# Designing a minibinder for a bacterial DUF86 protein

A tyrosine sits in a short loop of this target, a bacterial DUF86 domain-containing protein, beside an arginine and a histidine. That loop and the neighbouring helices form the site for a 75-residue minibinder.

Target sequence: MPEFKYAKGRVMESLAYITREMDEFESDYSSKTWADYSSDTKLQKLIDRTIENILTAVIEVSGVVLTERGISADSYPDVMKKIGDYFKFGDEEKENLAKFAVQRNRLAHRYLNFRWQVVKFYVQNRGVLKKLINSVYGYEKTKGEE

Starting binder: QDEDFDEEELEEYAEYFSESDFDSFLEDVKDRGPQPRRILDKVKKEHPGASPRRILFLAMRAFEKILEEERRARQ

Predicted structure:
């Protein structure tokens, strides 16, 4: 079986990208309401894309960490539960991480109120994503010392 | 058509819908008064035996169809 070679700094690049996208959301979109979102098609696209980019990158970097530790996962929500388990997050935090992966699929959905529920969930729970990003950063720094 | 949801996809969404998700939705649409609650009650009657989370999901979907029709009517 071929072994993957890890490019040095790939995890760090992903963390920087996620941080930049989350900062853009805070700056440009975090104060928007349902009324703003539902009446402005351009805003819908910008918000949906920004959150999708964040969630996709978070799932991907989490998968990389699990793979490096020999931990398999059956689905994107399972990736998120297992990465939370690996970093010893509480049960509610792990459920919220898994919910982010499920909610990501709603951003492709035709129903506007389903997409908006992803936006609201992100705003309410993005702190757990920041906690995860910090944990992955610490993991990558510790890995470099080994 | 509007019923092109995969049943497996529906069950997956229903697993992650909660009463707090519905309460959050009610806040977004509080200017509509009792309408969201009436839709919820109708869905409960039409789907006896469905889990509470499936009921909430179906109510949200039914309400979105109303909102879509209103948006189209304004065009």
């Amino acid at each position: 079986m071929p072994e993957f070679k890890y490019a040095k700094g790939r995890v760090m690049e992903s963390l920087a990208y996620i941080t930049r996208e989350m900062d853009e959301f805070e700056s440009d979109y975090s104060s928007k309401t349902w009324a703003d979102y539902s009446s402005d098609t351009k805003l819908q696209k910008l918000i949906d894309r920004t959150i999708e980019n964040i969630l996709t990158a978070v799932i991907e970097v989490s998968g990389v960490v699990l793979t490096e530790r020999g931990i398999s996962a059956d689905s994107y929500p399972d990736v998120m539960k297992k990465i939370g388990d690996y970093f010893k997050f509480g049960d509610e935090e792990k459920e919220n991480l898994a919910k982010f992966a499920v909610q990501r699929n709603r951003l492709a959905h035709r129903y506007l109120n389903f997409r908006w529920q992803v936006v609201k969930f992100y705003v309410q729970n993005r702190g757990v994503l920041k906690k995860l990003i910090n944990s992955v950063y610490g993991y990558e720094k510790t890995k470099g010392e080994e | 058509q509007d019923e092109d949801f995969d049943e497996e996809e529906l069950e997956e969404y229903a697993e992650y819908f909660s009463e707090s998700d519905f309460d959050s939705f009610l806040e977004d649409v509080k200017d509509r008064g009792p309408q969201p609650r009436r839709i919820l009650d109708k869905v409960k009657k039409e789907h006896p035996g469905a889990s509470p989370r499936r009921i909430l999901f179906l109510a949200m979907r039914a309400f979105e169809k109303i909102l879509e029709e209103e948006r189209r009517a304004r065009q």

Every structure and outcome here is computed, not measured. Swaps are always in the binder, and each trial is made on the running best and compared with it.

## Around the target's Y111 and N113

Q: In helix 4, E68 grazes the target's R110 and Y111. Is E to L at position 68 predicted to weaken or strengthen binding?

A: Weaken. No reliable pose emerges, so the cause is uncertain, though leucine may suit an arginine's surroundings less than an acid does.

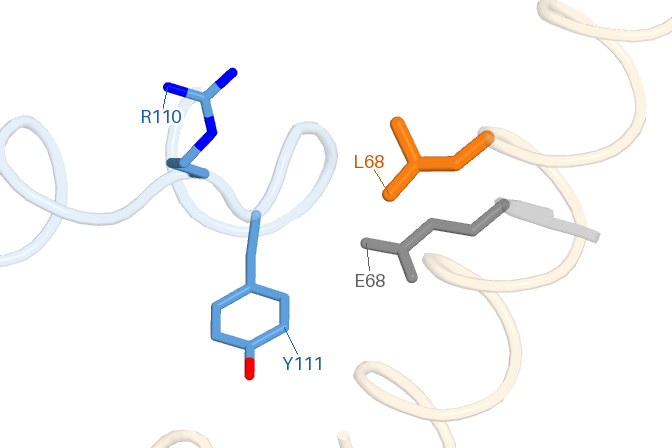
E to L at position 68 near the target's R110 and Y111, with the old side chain gray, the new orange and target residues blue. In every panel, a dashed line is a polar contact in that particular model; the text follows the consensus of the predictions, so the two can differ.

Q: Loop residue D2 makes a backbone hydrogen bond with the target's R110, while F25 (helix 2) rests on its N113 and K65 (helix 4) on its Y111. Are D to N at position 2, F to R at position 25 and K to T at position 65 together beneficial, detrimental or neutral?

A: Highly detrimental, by prediction. The model cannot place the binder confidently, and no single swap can be blamed.

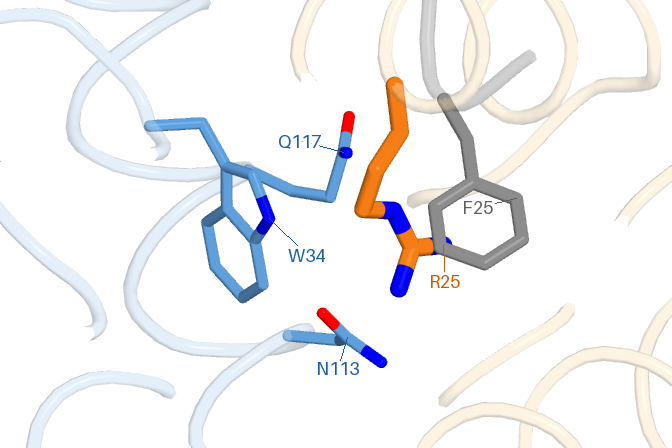
F to R at position 25, with the target's W34, N113 and Q117.

## Helix 2 and the loop before it

Q: F25 touches the target's N113. D28 packs against the target's W34, hydrogen-bonds to W116 and pairs with K120, while D31 has no steady partner. How do F to M at position 25, D to N at position 28 and D to E at position 31 affect complex formation?

A: It is predicted to be favoured, and this becomes the running best. The pose shifts: M25 meets the target's Q117, N28 hydrogen-bonds to Q117 and Q124, and E31 takes over the K120 salt bridge. The binder's E12 also pairs with the target's R106. The swaps share the credit.

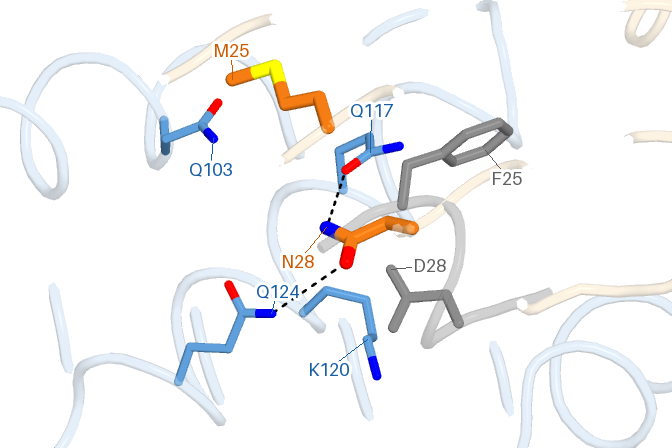
D to N at position 28 and F to M at position 25, with the old binder laid onto the new pose beside the target's Q103, Q117, K120 and Q124.

Q: R32 lies against the target's W34 and W116 and hydrogen-bonds to its N113. Would R to M at position 32 be a step backward?

A: No, a predicted step forward, and it is kept. M32 gives up the hydrogen bond but retains both tryptophans, probably covering them without the cost of burying a charge.

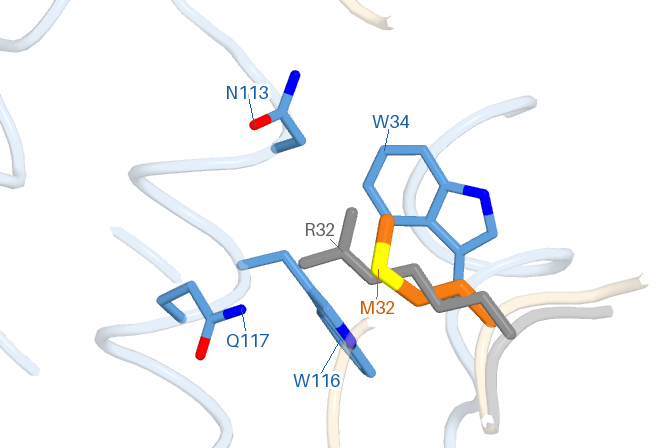
R to M at position 32, with the target's W34, N113, W116 and Q117.

Q: Loop residue F17 packs against the target's K99, V102 and Q103. Should F to N at position 17 weaken or strengthen binding?

A: Weaken it greatly, the model predicts. N17 hydrogen-bonds to the target's R106, but the packing disappears, as does E12's salt bridge. This patch appears to need a large nonpolar cover.

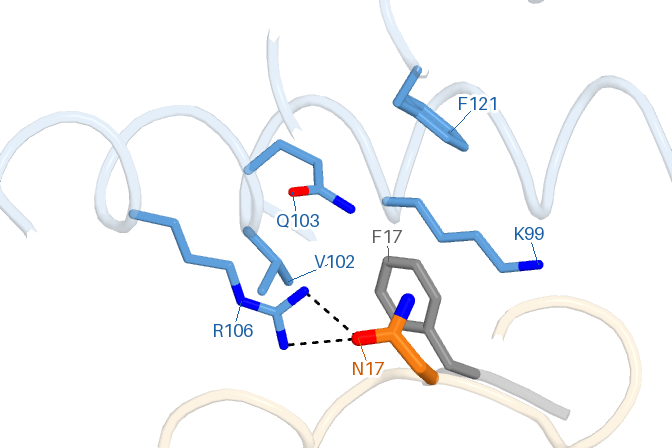
F to N at position 17, with the target's K99, V102, Q103, R106 and F121.

## Helix 4 near the target's Q117

Q: L56 only brushes the target's Q117. Is L to M at position 56 beneficial, detrimental or neutral?

A: Detrimental, as computed. M56 packs against Q117, while the binder's D21 stops packing against the target's K99. These changes offer no clear explanation.

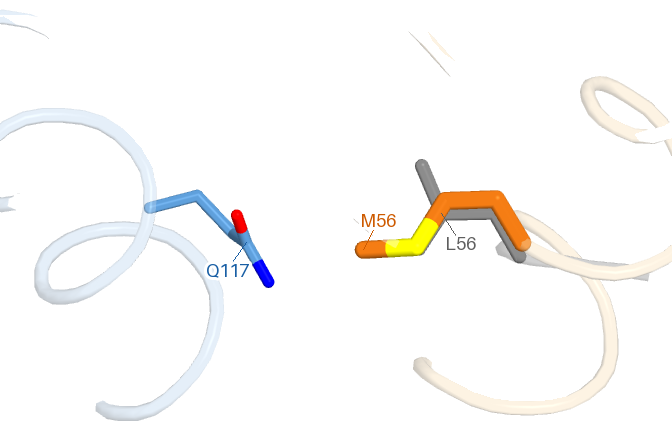
L to M at position 56, with the target's Q117.

Q: M60 nestles against the target's N113, F114 and Q117, with a backbone hydrogen bond to N113. What does M to H at position 60 do to complex formation?

A: It is predicted to be disfavoured. H60 keeps those contacts and adds hydrogen bonds to N113 and Q117. Perhaps these cannot repay burying a rigid, polar ring.

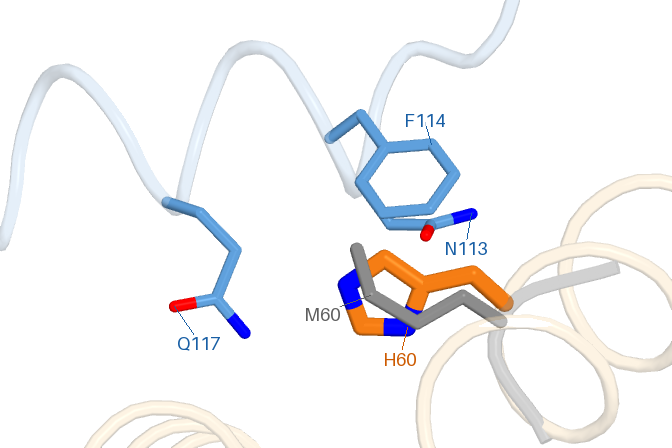
M to H at position 60, with the target's N113, F114 and Q117.

## Across the target's R106 and tryptophan patch

Q: In helix 1, E9 pairs with the target's R106 and hydrogen-bonds to its H109. M25 touches the target's Q117, and M32 its tryptophans. Would E to A at position 9, M to F at position 25 and M to W at position 32 be a step backward?

A: Yes, predicted binding worsens sharply, with no trustworthy pose. Lost charge or added bulk could be responsible.

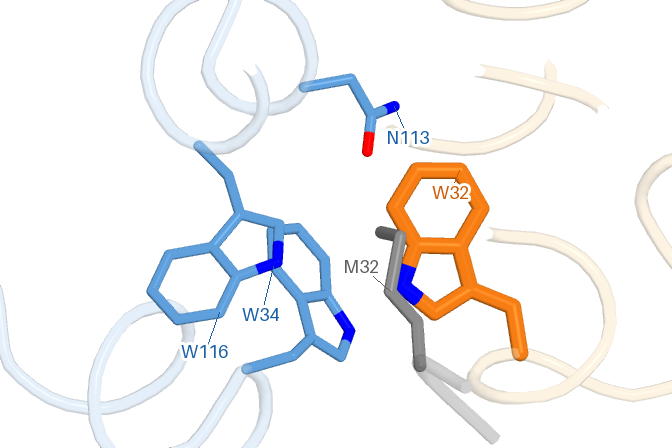
M to W at position 32, with the target's W34, N113 and W116.

Q: E12 (helix 1) contacts the target's V102 and R106, D21 (helix 2) its K99, and F63 (helix 4) its W34 and N113. Do E to F at position 12, D to E at position 21 and F to L at position 63 weaken or strengthen binding?

A: They weaken it greatly in the prediction. The pose shifts, F12 finds no steady partner, E21 pairs with the target's R106, and L63 keeps only N113. Disrupted charge pairing is a plausible cause.

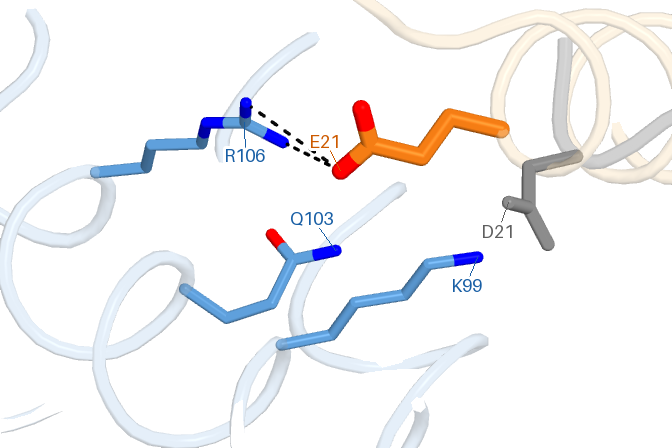
D to E at position 21, with the target's K99, Q103 and R106.

Q: M25 meets the target's Q117, M32 its tryptophans, and M60 its N113, F114 and Q117. Are M to Q at position 25, M to F at position 32 and M to Y at position 60 beneficial, detrimental or neutral?

A: Strongly detrimental, by prediction, leaving the pose unresolved. Rings may fit poorly where flexible methionines sat, but no swap is isolated.

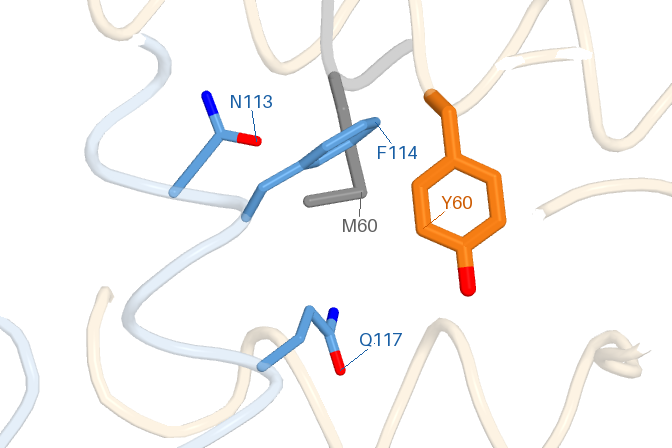
M to Y at position 60, with the variant laid onto the earlier pose beside the target's N113, F114 and Q117.

## Helix 4 between the target's W34 and Y111

Q: L67 leans on the target's W34. How does L to N at position 67 affect complex formation?

A: It is predicted to be disfavoured. N67 makes no steady contact, probably being too polar to pack well against the tryptophan.

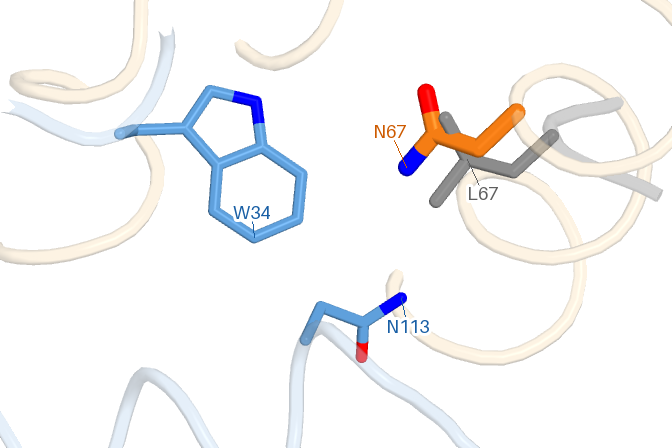
L to N at position 67, with the target's W34 and N113.

Q: L56 skims the target's Q117, F63 touches its W34 and N113, and E64 packs against its Y111 and L112, hydrogen-bonding to N113 and the L112 backbone. Would L to F at position 56, F to I at position 63 and E to N at position 64 be a step backward?

A: No, a predicted step forward, giving a new running best. F56 reaches the target's F114 and Q117, while I63 keeps only N113 and N64 only Y111. The binder's D4 and M60 also gain packing against Y111. Better seating on the aromatic residues may explain the joint gain.

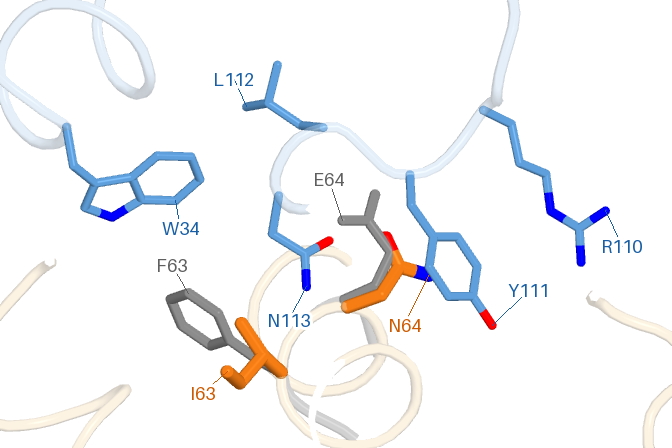
E to N at position 64 and F to I at position 63, with the target's W34 and R110 through N113.

Q: M25 contacts the target's Q117 and N64 its Y111, while P36 (helix 3) has no steady partner. Do M to Q at position 25, P to A at position 36 and N to Q at position 64 weaken or strengthen binding?

A: They are predicted to weaken it. Q25 hydrogen-bonds to the target's R106 and Q64 to its L112 backbone, while A36 stays out of contact. Losing M25's packing and E12's salt bridge may outweigh the new bonds.

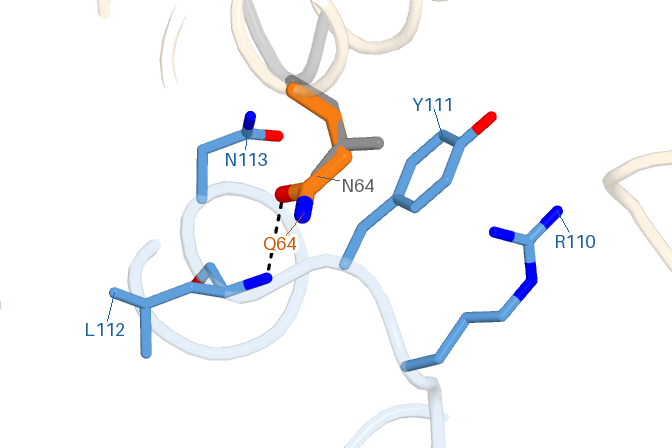
N to Q at position 64, with the target's R110, Y111, L112 and N113.

## From the target's K99 to its H109

Q: D21 packs against the target's K99 and forms a salt bridge with it. Is D to L at position 21 beneficial, detrimental or neutral?

A: Very detrimental, as modelled. L21 touches the target's K99 and F121 but cannot pair charges, and the binder's distant D4 loses its R110 salt bridge. An acid facing K99 probably helps hold the pose.

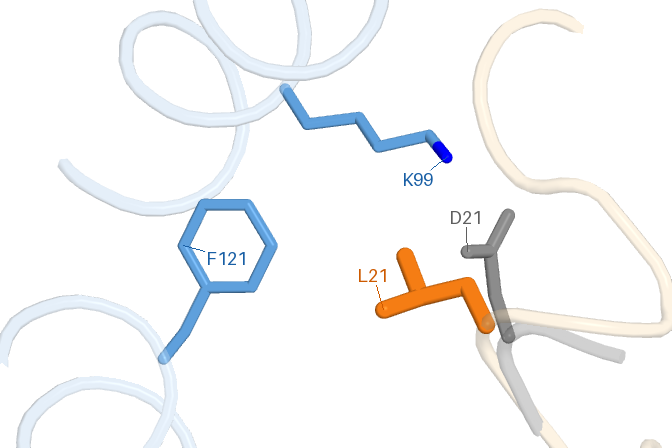
D to L at position 21, with the target's K99 and F121.

Q: In helix 1, Y16 covers the target's P77, A98 and V102. What does Y to F at position 16 do to complex formation?

A: It is predicted to leave it about the same, so Y16 stays. F16 covers the same residues, suggesting that the hydroxyl contributes little.

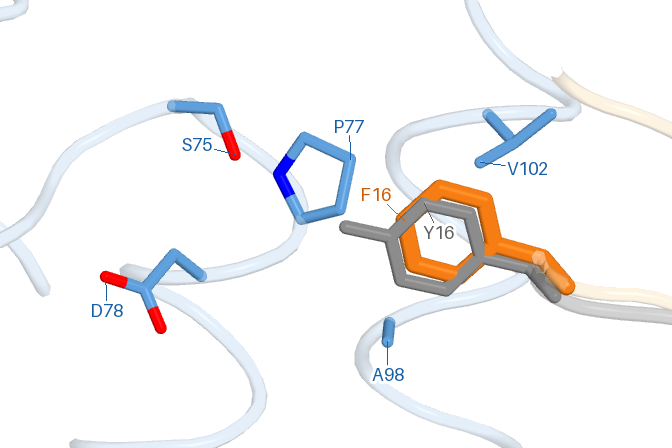
Y to F at position 16, with the target's S75, P77, D78, A98 and V102.

Q: Loop residue F5 packs against the target's H109, Y111 and F114. Would F to I at position 5 be a step backward?

A: No, more like standing still in the prediction, and F5 stays. I5 has no steady contact, so this packing seems dispensable.

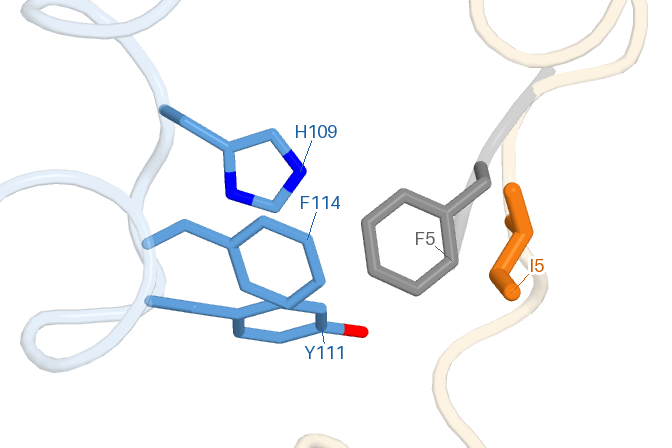
F to I at position 5, with the target's H109, Y111 and F114.

## What this target wants

The best design carries M25, N28, E31, M32, F56, I63 and N64. It is predicted to bind far better than the start, with a confidently modelled interface.

Final binder: QDEDFDEEELEEYAEYFSESDFDSMLENVKEMGPQPRRILDKVKKEHPGASPRRIFFLAMRAINKILEEERRARQ

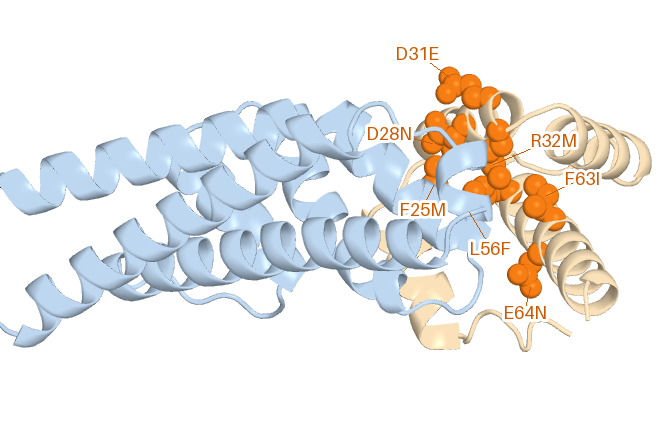
The final complex, with the target pale blue, the binder pale orange and side chains that differ from the start as orange spheres.

The predictions favor nonpolar packing supported by well-placed acids. The clearest cases are the binder's F17 over the target's K99, V102 and Q103, M32 and L67 against the tryptophan patch, M60 by F114, and D21 paired with K99.

Less certainly, because they were tested in groups, they favor acids at binder positions 9 and 12 for the target's R106 and at 31 for its K120, along with M25, N28, F56, I63 and N64. Position 16 accepts either tyrosine or phenylalanine, and position 5 tolerates isoleucine.

The modelled outcomes argue against leucine at 21 or 68, methionine at 56, and polar replacements at 17, 60 or 67, even ones that add hydrogen bonds.